Researcher: A tryptophan on a strand stands out in this site, among acidic residues and near a helix with a hydrophobic face. The target is a HicB family antitoxin from Acidobacteriota, and the binder is an antibody Fv.

Target: MEYKGFNAKVEYSADDEVFWGRLLGVDDIVTFEGKSVRELKRSMKDSVEFYLDICSRAGQEPRKKFSGKLLLRLTPELHAEIAKAAEASGQSINEWSKRVFQQAVKG

Starting binder: VH: QVQLVQSGAEVKKPGASVKVSCKASGYAALLLNIHWVRQAPGQGLEWMGRITMYDGRTKYAPRLQDRVTMTRDTSTSTVYMELSSLRSEDTAVYYCASYWRHQFYWGQGTTVTVSS VL: DVVMTQSPLSLPVTLGQPASISCKSSQSLVGGFGYSILNWFQQRPGQSPRRLIYQISNRAPGVPDRFSGSGSGTDFTLKISRVEAEDVGVYYCLQVSYFSMLFGQGTRLEIK

Predicted starting complex, target first:
């Protein structure tokens, strides 16, 4: 689901008999729900509009910003395997890992 | 950031009702889900329900759903929890709480005493 | 639905000795849109709960490094490397979802 450049992930709750969603790519938790696709879409629209209004009034950027820096916590064993793989290919761990991540996000 | 301030202590008789308020402040107050949690003397925490400030949607704990009602006033960013048909077992400290940007915010607690 | 179970429920510890508290969930806590993952809270006598650990292993601001969290899947642990007098209180594991807060029964830490 998408509205004004925001994407959302949607789940169904059997216990509550309702669809619910959460905005992706934002630092805040913005949720919405509906018992039908139509209700869910309207609720998403209302929640995005409300979030944009809140952010504007507070001087907050509504979209998540990314520095390009990523810190990972790995097991020592996995870290050693990555280091070996990078060395074998003549790359730094960073270069090797970027290539792997690029392939993974391509699908 | 987010601050939750609750109404003062209450003393009630069995069969009465109590209404506790929780005022949210901060830029994100209207985006919050406000949960109500109580703690009887010497006991653990019991989740009572939650209300979404923005649109007033609620979910209640099954044990309490027949006796608890939550409402909100967006103009003051305040939620209310009303518990009816009070019993001595309802004597507890009542907290409002919220989760926002990886932070938990708790109100200061409201002591409700139910005695004859 | 998901049930959080702590052990032990009572934990008497000698000052300066380590303490360990287990929390188990009836279902995996991974996923759920990356909502609240397992947190650990401390409640000192007469106070509101205070967060110690968020997202399984990250210490909240102002929390001493003697506190650490670990775990994955359904099994989680809070450790205190050296218990101090100020650590007396009840410790809870907690997860928040869109619909509810889920917490364990609490572990009462006391000094022997």
């Amino acid at each position: 689901m998408e509205y004004k450049g925001f994407n959302a992930k949607v789940e169904y709750s059997a216990d509550d008999e309702v669809f619910w969603g959460r905005l992706l790519g934002v630092d805040d938790i913005v949720t919405f729900e509906g018992k039908s696709v139509r209700e869910l879409k309207r609720s998403m629209k209302d929640s995005v509009e409300f979030y944009l209004d809140i952010c504007s009034r507070a001087g907050q950027e509504p979209r998540k910003k990314f520095s390009g820096k990523l810190l990972l916590r790995l097991t020592p064993e996995l870290h050693a395997e990555i280091a070996k793989a990078a060395e074998a290919s003549g790359q730094s761990i960073n270069e090797w890992s970027k290539r792997v991540f690029q392939q993974a996000v391509k699908g | 950031q987010v601050q939750l301030v609750q109404s003062g202590a209450e003393v009630k008789k069995p069969g009465a009702s109590v209404k506790v308020s929780c005022k949210a402040s901060g830029y994100a107050a209207l985006l919050l889900n406000i949960h109500w949690v109580r703690q009887a003397p010497g006991q653990g925490l019991e989740w009572m329900g939650r209300i979404t400030m923005y649109d007033g949607r609620t979910k209640y704990a099954p044990r309490l759903q027949d006796r608890v009602t939550m409402t909100r006033d967006t103009s003051t960013s305040t939620v209310y929890m009303e518990l009816s048909s009070l019993r001595s077992e309802d004597t507890a400290v009542y907290y409002c709480a919220s989760y926002w940007r990886h932070q938990f915010y708790w109100g200061q607690g409201t002591t409700v005493t139910v005695s004859s | 639905d998901v049930v959080m179970t702590q052990s032990p429920l009572s934990l008497p510890v000698t000052l300066g000795q380590p303490a360990s508290i287990s929390c188990k969930s009836s279902q995996s806590l991974v996923g759920g849109f990356g909502y609240s993952i397992l947190n650990w809270f401390q409640q000192r006598p007469g106070q509101s709960p205070r967060r110690l650990i968020y997202q399984i292993s990250n210490r909240a601001p102002g929390v001493p490094d003697r506190f650490s969290g670990s775990g994955s899947g359904t099994d989680f642990t809070l450790k205190i490397s050296r218990v101090e007098a100020e650590d007396v209180g009840v410790y809870y594991c907690l997860q928040v979802s869109y619909f509810s807060m889920l917490f364990g029964q609490g572990t009462r830490l006391e000094i022997k």

Modeller: Every structure and binding effect here is computed rather than measured. Numbering runs sequentially along each chain. Binder residues are marked heavy or light, and the rest, such as Trp20, are the target's. The baseline is the best design so far.

Researcher: In the starting design, heavy Leu30 rests on Phe50, heavy Arg50 grazes Glu33, and heavy Arg57 forms a salt bridge with Glu33. What does heavy L30P+R50K+R57D do to the strength of the complex?

Modeller: It is predicted to weaken it greatly. No reliable pose emerges, but aspartate may repel Glu33, and proline may distort CDR-H1.

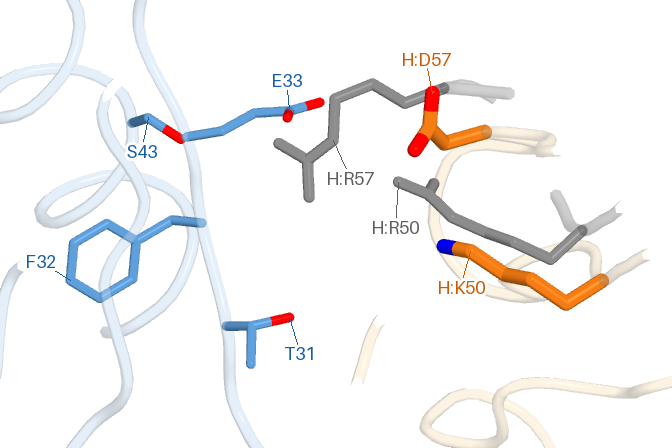
Heavy R57D and R50K near target Glu33 and Ser43, with old side chains gray, new ones orange and target residues blue. Dashes in these pictures mark polar contacts in a single prediction; the text counts only contacts that most of the models share.

Researcher: Heavy Leu31 sits against Phe50, Tyr51 and Ile54. Light Tyr35 touches Trp20, while light Phe99 covers Ser13, Asp16, Val18 and Trp20. Does heavy L31I with light Y35D+F99M affect binding at all?

Modeller: Yes, predicted binding weakens. The new contacts are uncertain, though reshaping both hydrophobic patches could loosen the fit.

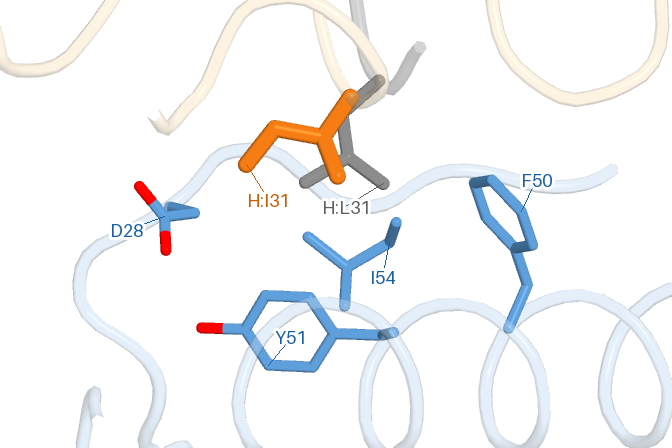
Heavy L31I beside target Phe50, Tyr51 and Ile54.

Researcher: Light Phe33 spans Lys9, Val10, Glu11, Trp20 and Arg22, sharing Trp20 with light Phe99. Would you expect light F33Y+F99W to bind less well than the baseline?

Modeller: Yes, weaker binding is expected. The larger rings may crowd the strands, but there is no dependable structure to confirm that.

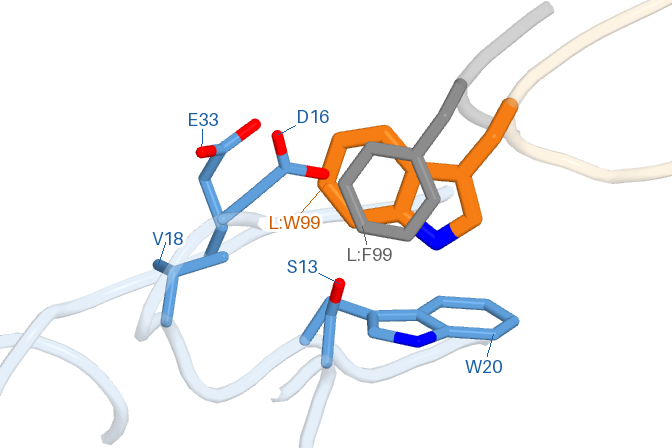
Light F99W with target Ser13, Asp16, Val18 and Trp20.

Researcher: Heavy R57D with light Y35S replaces partners of Glu33 and Trp20, respectively. Is my colleague right that it binds more poorly?

Modeller: Yes, far more poorly in the prediction. Its placement is unresolved, but an acid facing Glu33 is again a plausible cause.

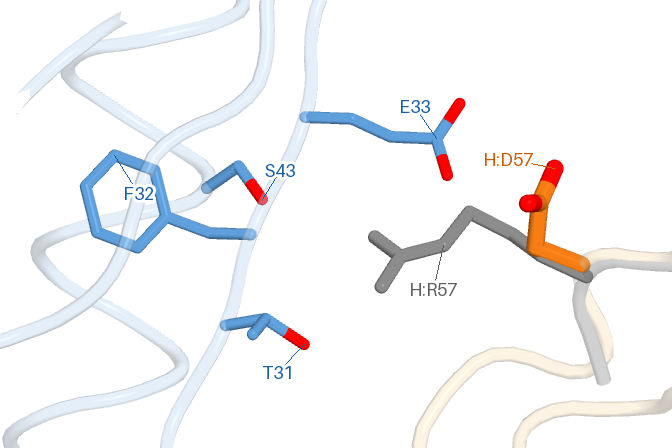
Heavy R57D, laid onto the earlier pose, near target Glu33 and Ser43.

Researcher: Heavy Arg101 in CDR-H3 touches Asp27 and pairs with Asp28, while heavy Leu30 and Arg57 meet Phe50 and Glu33. True or false: heavy L30M+R57S+R101Y strengthens binding.

Modeller: False; modelled binding gets much weaker. The pose is uncertain, but removing two arginines probably sacrifices attraction to this acidic surface.

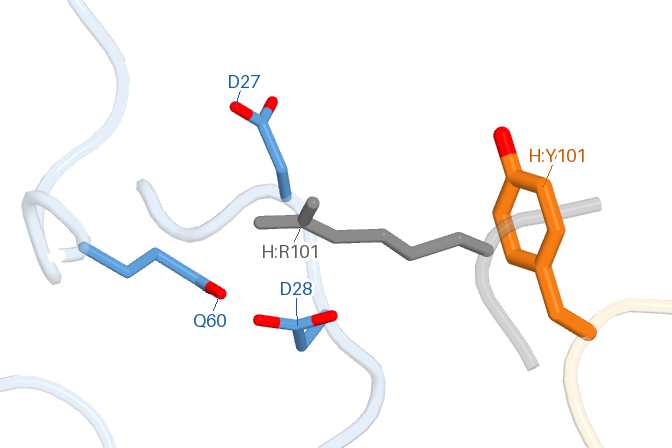
Heavy R101Y beside target Asp27, Asp28 and Gln60.

Researcher: What does heavy R101V with light Y35H do to the complex, replacing the same Asp28 partner and a ring on Trp20?

Modeller: It weakens it, by the computation. No trustworthy pose results, though valine cannot form the salt bridge, which may explain the loss. The starting design remains the baseline.

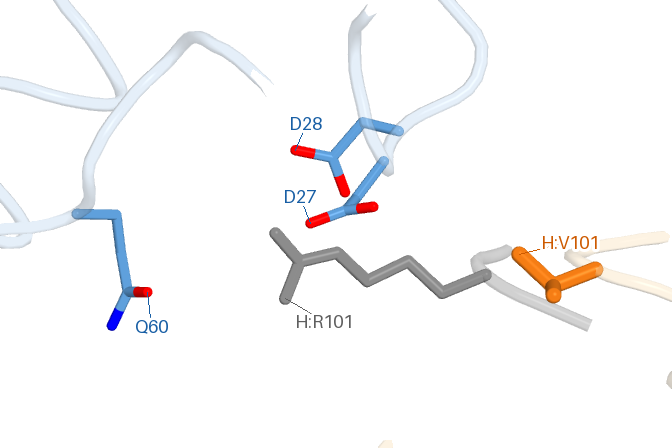
Heavy R101V beside target Asp27, Asp28 and Gln60.

Researcher: Heavy Asp55 in CDR-H2 has no lasting contact with the target. Does heavy D55Q do anything to binding?

Modeller: Yes, it strengthens predicted binding and enters the baseline. Glutamine lies against Phe32 and hydrogen-bonds to Ser43 and the Glu33 backbone. The longer, neutral amide probably reaches partners that aspartate cannot, while removing a negative charge near Glu33.

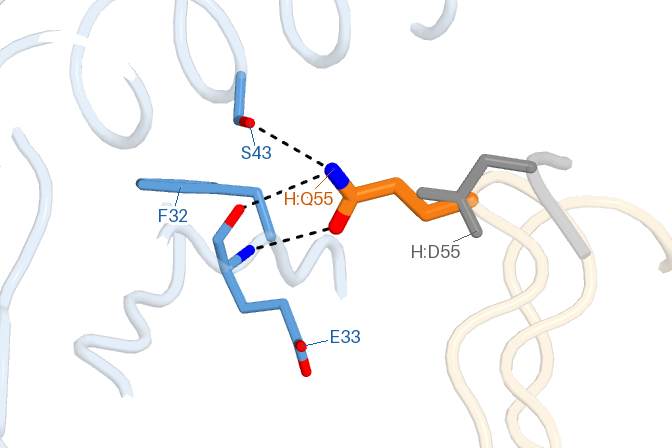
Heavy D55Q with target Phe32, Glu33 and Ser43.

Researcher: Heavy Arg101 holds Asp27 and Asp28, and light Gly34 skims Arg22 and Ile29. Light Tyr98 lies across Trp20, Thr31 and Glu33, hydrogen-bonding to Glu33. Would you anticipate weaker binding from heavy R101N with light G34R+Y98F?

Modeller: Yes, much weaker binding is anticipated. Heavy Asn101 only brushes the acidic loop, and light Arg34 finds no stable partner. Light Phe98 keeps the packing but lacks the bonding hydroxyl. The lost polar contacts probably matter, though this round cannot apportion the blame.

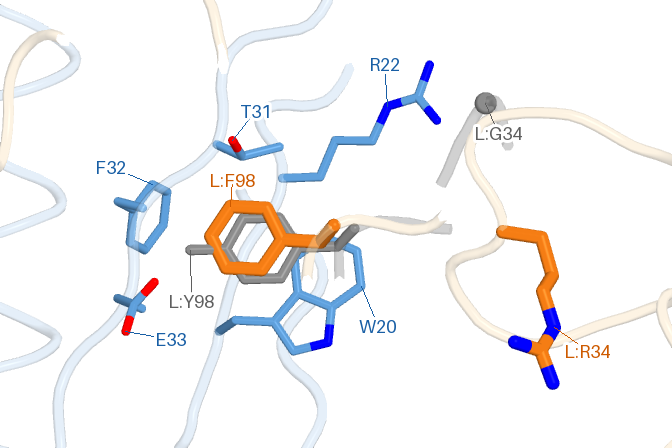
Light Y98F and G34R with target Trp20, Arg22, Thr31 and Glu33.

Researcher: Light F33Y+G34A alters the ring spanning Lys9 to Glu11 and Trp20 to Arg22, plus the glycine grazing Arg22 and Ile29. My colleague expects poorer binding. Do you agree?

Modeller: No, computed binding is comparable, and the baseline stays. Light Tyr33 only skims Glu11 and Trp20, and light Ala34 hardly reaches Arg22. New hydrogen bonds, from heavy Gln55 to Ser47 and heavy Trp100 to Asp28, may offset the lost packing.

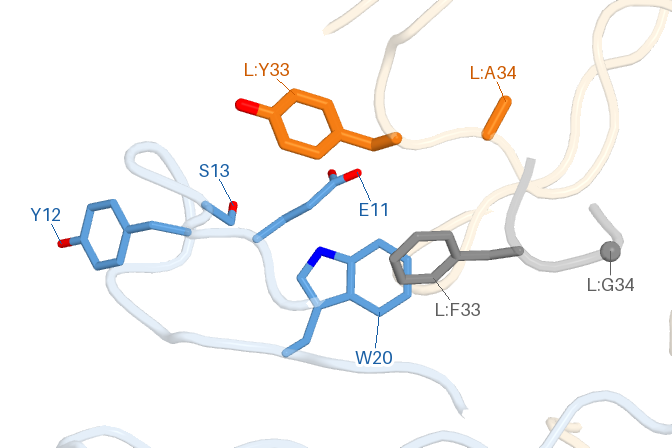
Light F33Y+G34A near target Glu11 and Trp20, with the old binder laid onto the new pose.

Researcher: Heavy Tyr54 leans on Phe50, heavy Trp100 now just brushes Asp28 and Ile29, and light Ser100 has no regular partner. True or false: heavy Y54L+W100S with light S100R strengthens binding.

Modeller: True, predicted binding improves, and all three substitutions carry forward. Heavy Leu54 meets Ser47 and Phe50, heavy Ser100 grazes Ile29, and light Arg100 forms a salt bridge with Asp16. That extra charge pair is a plausible contributor, but its effect isn't isolated.

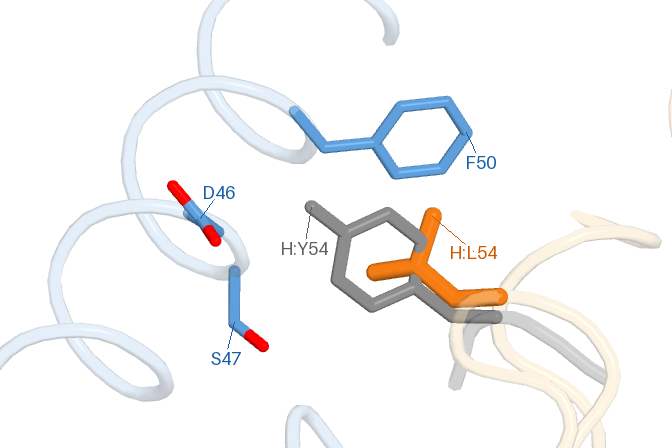
Heavy Y54L beside target Asp46, Ser47 and Phe50.

Researcher: Heavy Arg57 now rests on Glu33 and pairs with Glu39, while heavy His102 makes no consistent contact. What does heavy R57H+H102Y do to the strength of the complex?

Modeller: Nothing notable in the prediction, so neither is kept. Heavy His57 still touches Glu33 without the Glu39 bridge, and heavy Tyr102 remains unengaged. That bridge seems dispensable here, at least while the packing survives.

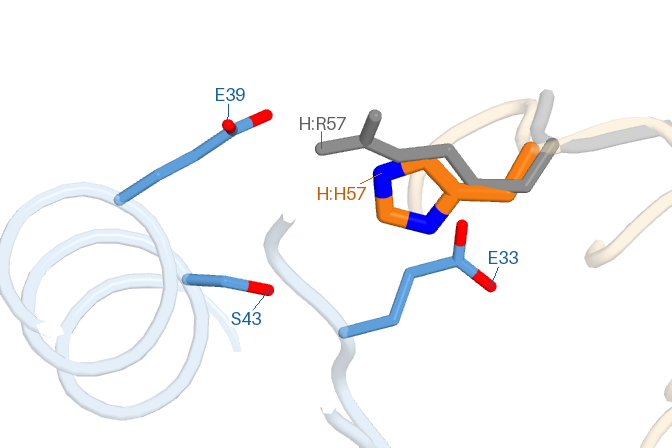
Heavy R57H with target Glu33, Glu39 and Ser43.

Researcher: Light Tyr35 still touches Trp20. Does light Y35D alone do anything to binding?

Modeller: Not really; it is modelled as neutral and isn't adopted. Aspartate makes no lasting contact, which suggests that the other light-chain rings cover Trp20 well enough.

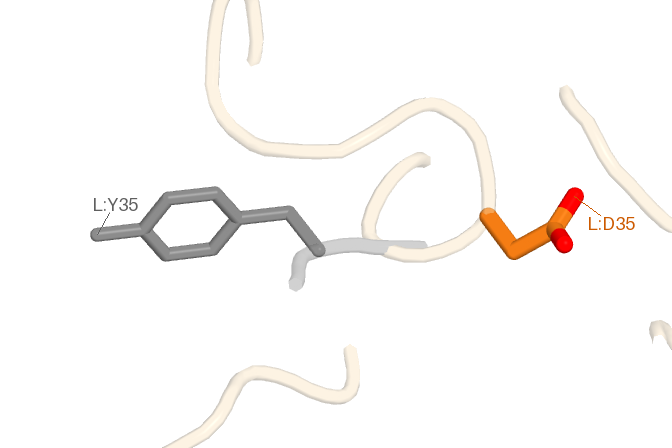
Light Y35D, with the old binder laid onto the new pose and no target residue close enough to draw.

Researcher: Heavy Arg57 contacts Glu33 and Glu39, and light Tyr98 contacts Trp20, Thr31 and Glu33. Would you expect heavy R57S with light Y98L to bind less well?

Modeller: Yes, weaker binding is expected. Heavy Ser57 scarcely reaches Glu33, and light Leu98 retains only Trp20 and Thr31. Heavy Arg50 gains a salt bridge to Glu33, but that apparently doesn't replace the packing and hydrogen bond lost there.

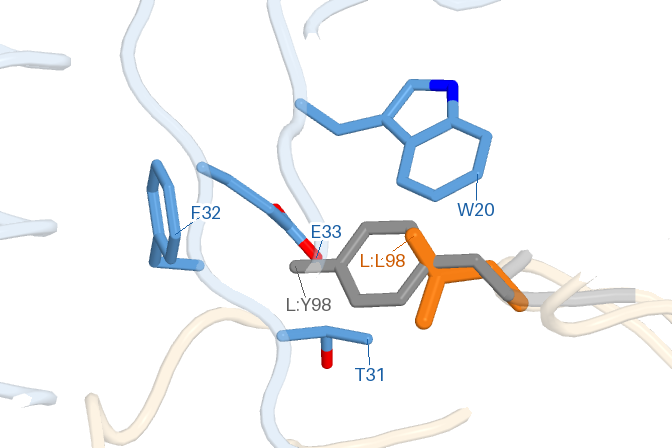
Light Y98L with target Trp20, Thr31 and Glu33.

Researcher: Heavy Ala28 grazes Asp28 and Ile54, and heavy Tyr99 sits on Ile29. Is it true, as my colleague thinks, that heavy A28T+Y99R binds more poorly?

Modeller: No, it is predicted to bind more strongly and becomes the baseline. Both positions keep their contacts, and heavy Arg99 even approaches the like-charged Arg22, so local contacts don't explain the gain. It may arise elsewhere: heavy Asn33 bonds to Thr31, heavy Arg50 pairs with Glu33, and heavy Gln55, which has drifted to Ser47, returns to the Glu33 backbone.

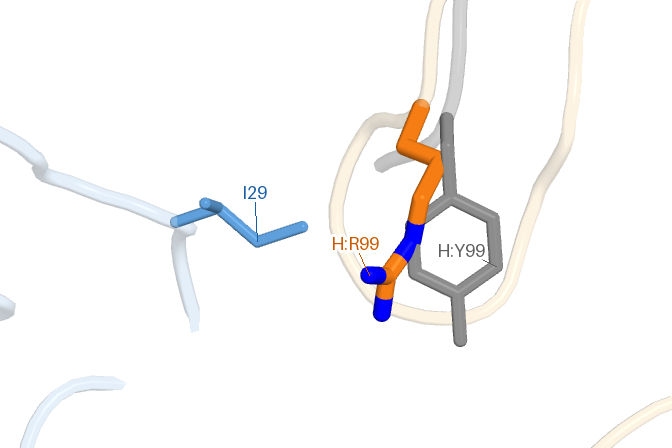
Heavy Y99R beside target Ile29.

Researcher: Heavy Tyr27 hydrogen-bonds to Asp28 and lies along Ile54, Ala58 and Gln60, while heavy Leu30 meets Phe50. True or false: heavy Y27F+L30Y strengthens binding.

Modeller: False; computed binding weakens. Heavy Phe27 keeps the packing and adds Cys55, but cannot bond to Asp28. Heavy Tyr30 stays on Phe50, while heavy Leu31 loses it. Either the missing hydroxyl or crowding at the helix could be responsible.

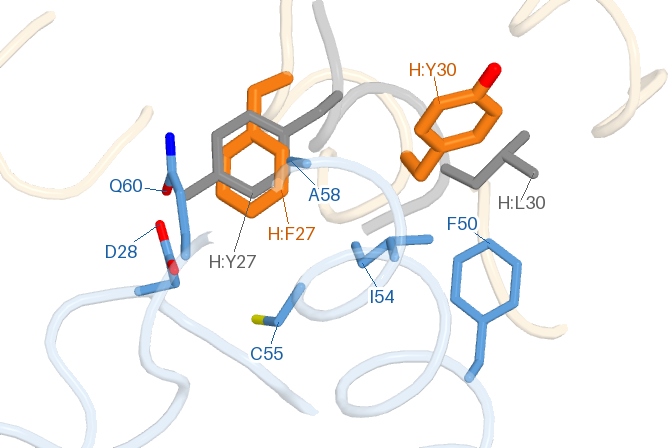
Heavy Y27F+L30Y with target Asp28, Phe50, Ile54 and Ala58.

Researcher: Heavy Asn33 bonds to Thr31, heavy Ser100 skims Ile29, and light Phe99 covers Ser13, Asp16, Val18 and Trp20. What does heavy N33I+S100Y with light F99W do to the complex?

Modeller: It weakens it sharply in the model. Heavy Tyr100 gains a hydrogen bond to Asp28, but heavy Ile33 cannot make one to Thr31. Light Trp99 loses Asp16, and heavy Lys59 lets go of that residue's backbone. Together, these losses probably outweigh the gain.

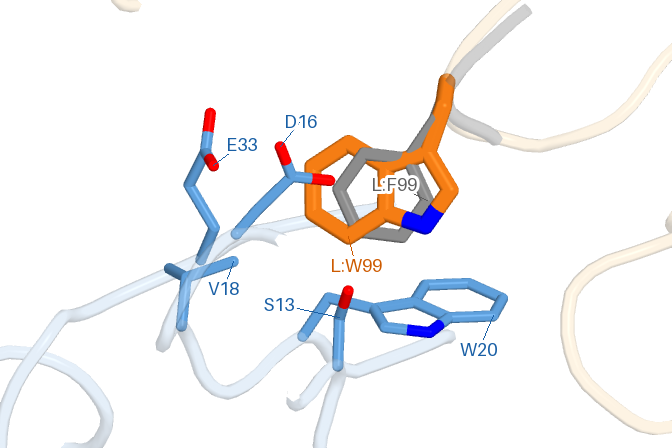
Light F99W with target Ser13, Asp16, Val18 and Trp20.

Researcher: Heavy Gln55 bonds to Ser43 and the Glu33 backbone. Does heavy Q55N change binding at all?

Modeller: Yes, predicted binding is far weaker. Asparagine offers the same amide on a side chain one carbon shorter, and holds no steady contact. Aspartate is equally short and also makes none, so reach appears to matter, beyond simply removing a charge.

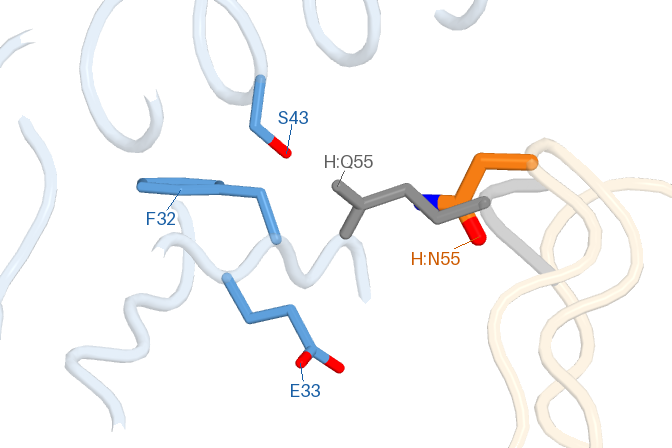
Heavy Q55N with target Phe32, Glu33 and Ser43.

Researcher: Light Tyr98 and Phe99 share Trp20, with the first also on Thr31 and Glu33, and the second on Ser13, Asp16 and Val18. Would you anticipate weaker binding from light Y98Q+F99M?

Modeller: Yes, far weaker binding is anticipated. Light Gln98 hydrogen-bonds to Thr31 and Glu33, light Met99 trades Ser13 for Glu33, and both still touch Trp20. Flexible chains probably cover these strands less well than rigid rings. Heavy Tyr27 also loses its bond to Asp28.

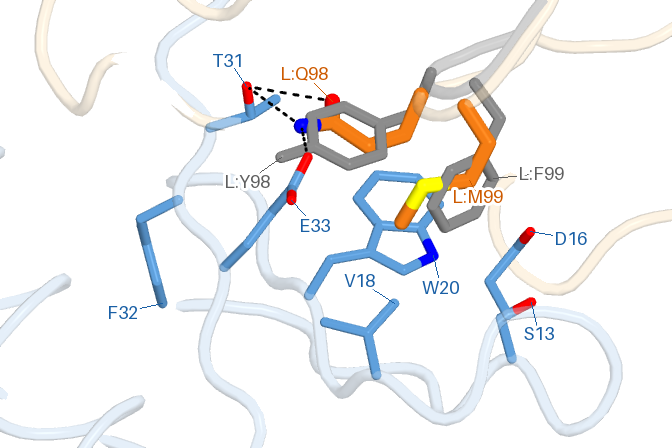
Light Y98Q+F99M with target Val18, Trp20, Thr31 and Glu33.

Researcher: Which design comes out best overall?

Modeller: The one carrying heavy A28T+Y54L+D55Q+Y99R+W100S and light S100R. It is predicted to bind far better than the start, with a confidently modelled interface.

Final binder: VH: QVQLVQSGAEVKKPGASVKVSCKASGYTALLLNIHWVRQAPGQGLEWMGRITMLQGRTKYAPRLQDRVTMTRDTSTSTVYMELSSLRSEDTAVYYCASRSRHQFYWGQGTTVTVSS VL: DVVMTQSPLSLPVTLGQPASISCKSSQSLVGGFGYSILNWFQQRPGQSPRRLIYQISNRAPGVPDRFSGSGSGTDFTLKISRVEAEDVGVYYCLQVSYFRMLFGQGTRLEIK

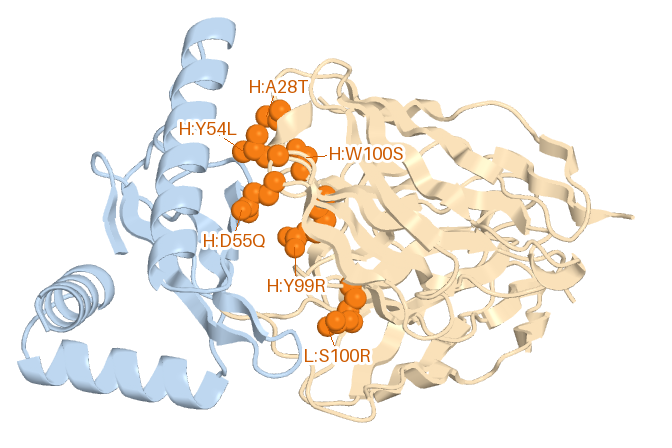
The whole final complex, with the target pale blue, the binder pale orange and side chains that differ from the start as orange spheres.

Researcher: So what does this target want from a binder?

Modeller: The predictions most clearly favor glutamine at heavy 55, long enough to reach Ser43 and the Glu33 backbone. Around Trp20 they favor aromatic rings, especially light Tyr98 and Phe99. Light Phe33 packs broadly there too, but tolerates tyrosine alongside light G34A, and light Tyr35 appears dispensable. The helix around Phe50 suits leucines at heavy 30, 31 and 54, while heavy Tyr27 and Asn33 supply hydrogen bonds to Asp28 and Thr31.

They also favor positive partners for the acids: heavy Arg101 for Asp28, heavy Arg50 and Arg57 around Glu33 and Glu39, and heavy Lys59 and light Arg100 for Asp16. They disfavor shortening heavy 55. On the less direct evidence of combined substitutions, they also disfavor aspartate or serine at heavy 57, losing heavy Arg101, removing the hydroxyl at heavy 27 or light 98, and tryptophan or methionine at light 99.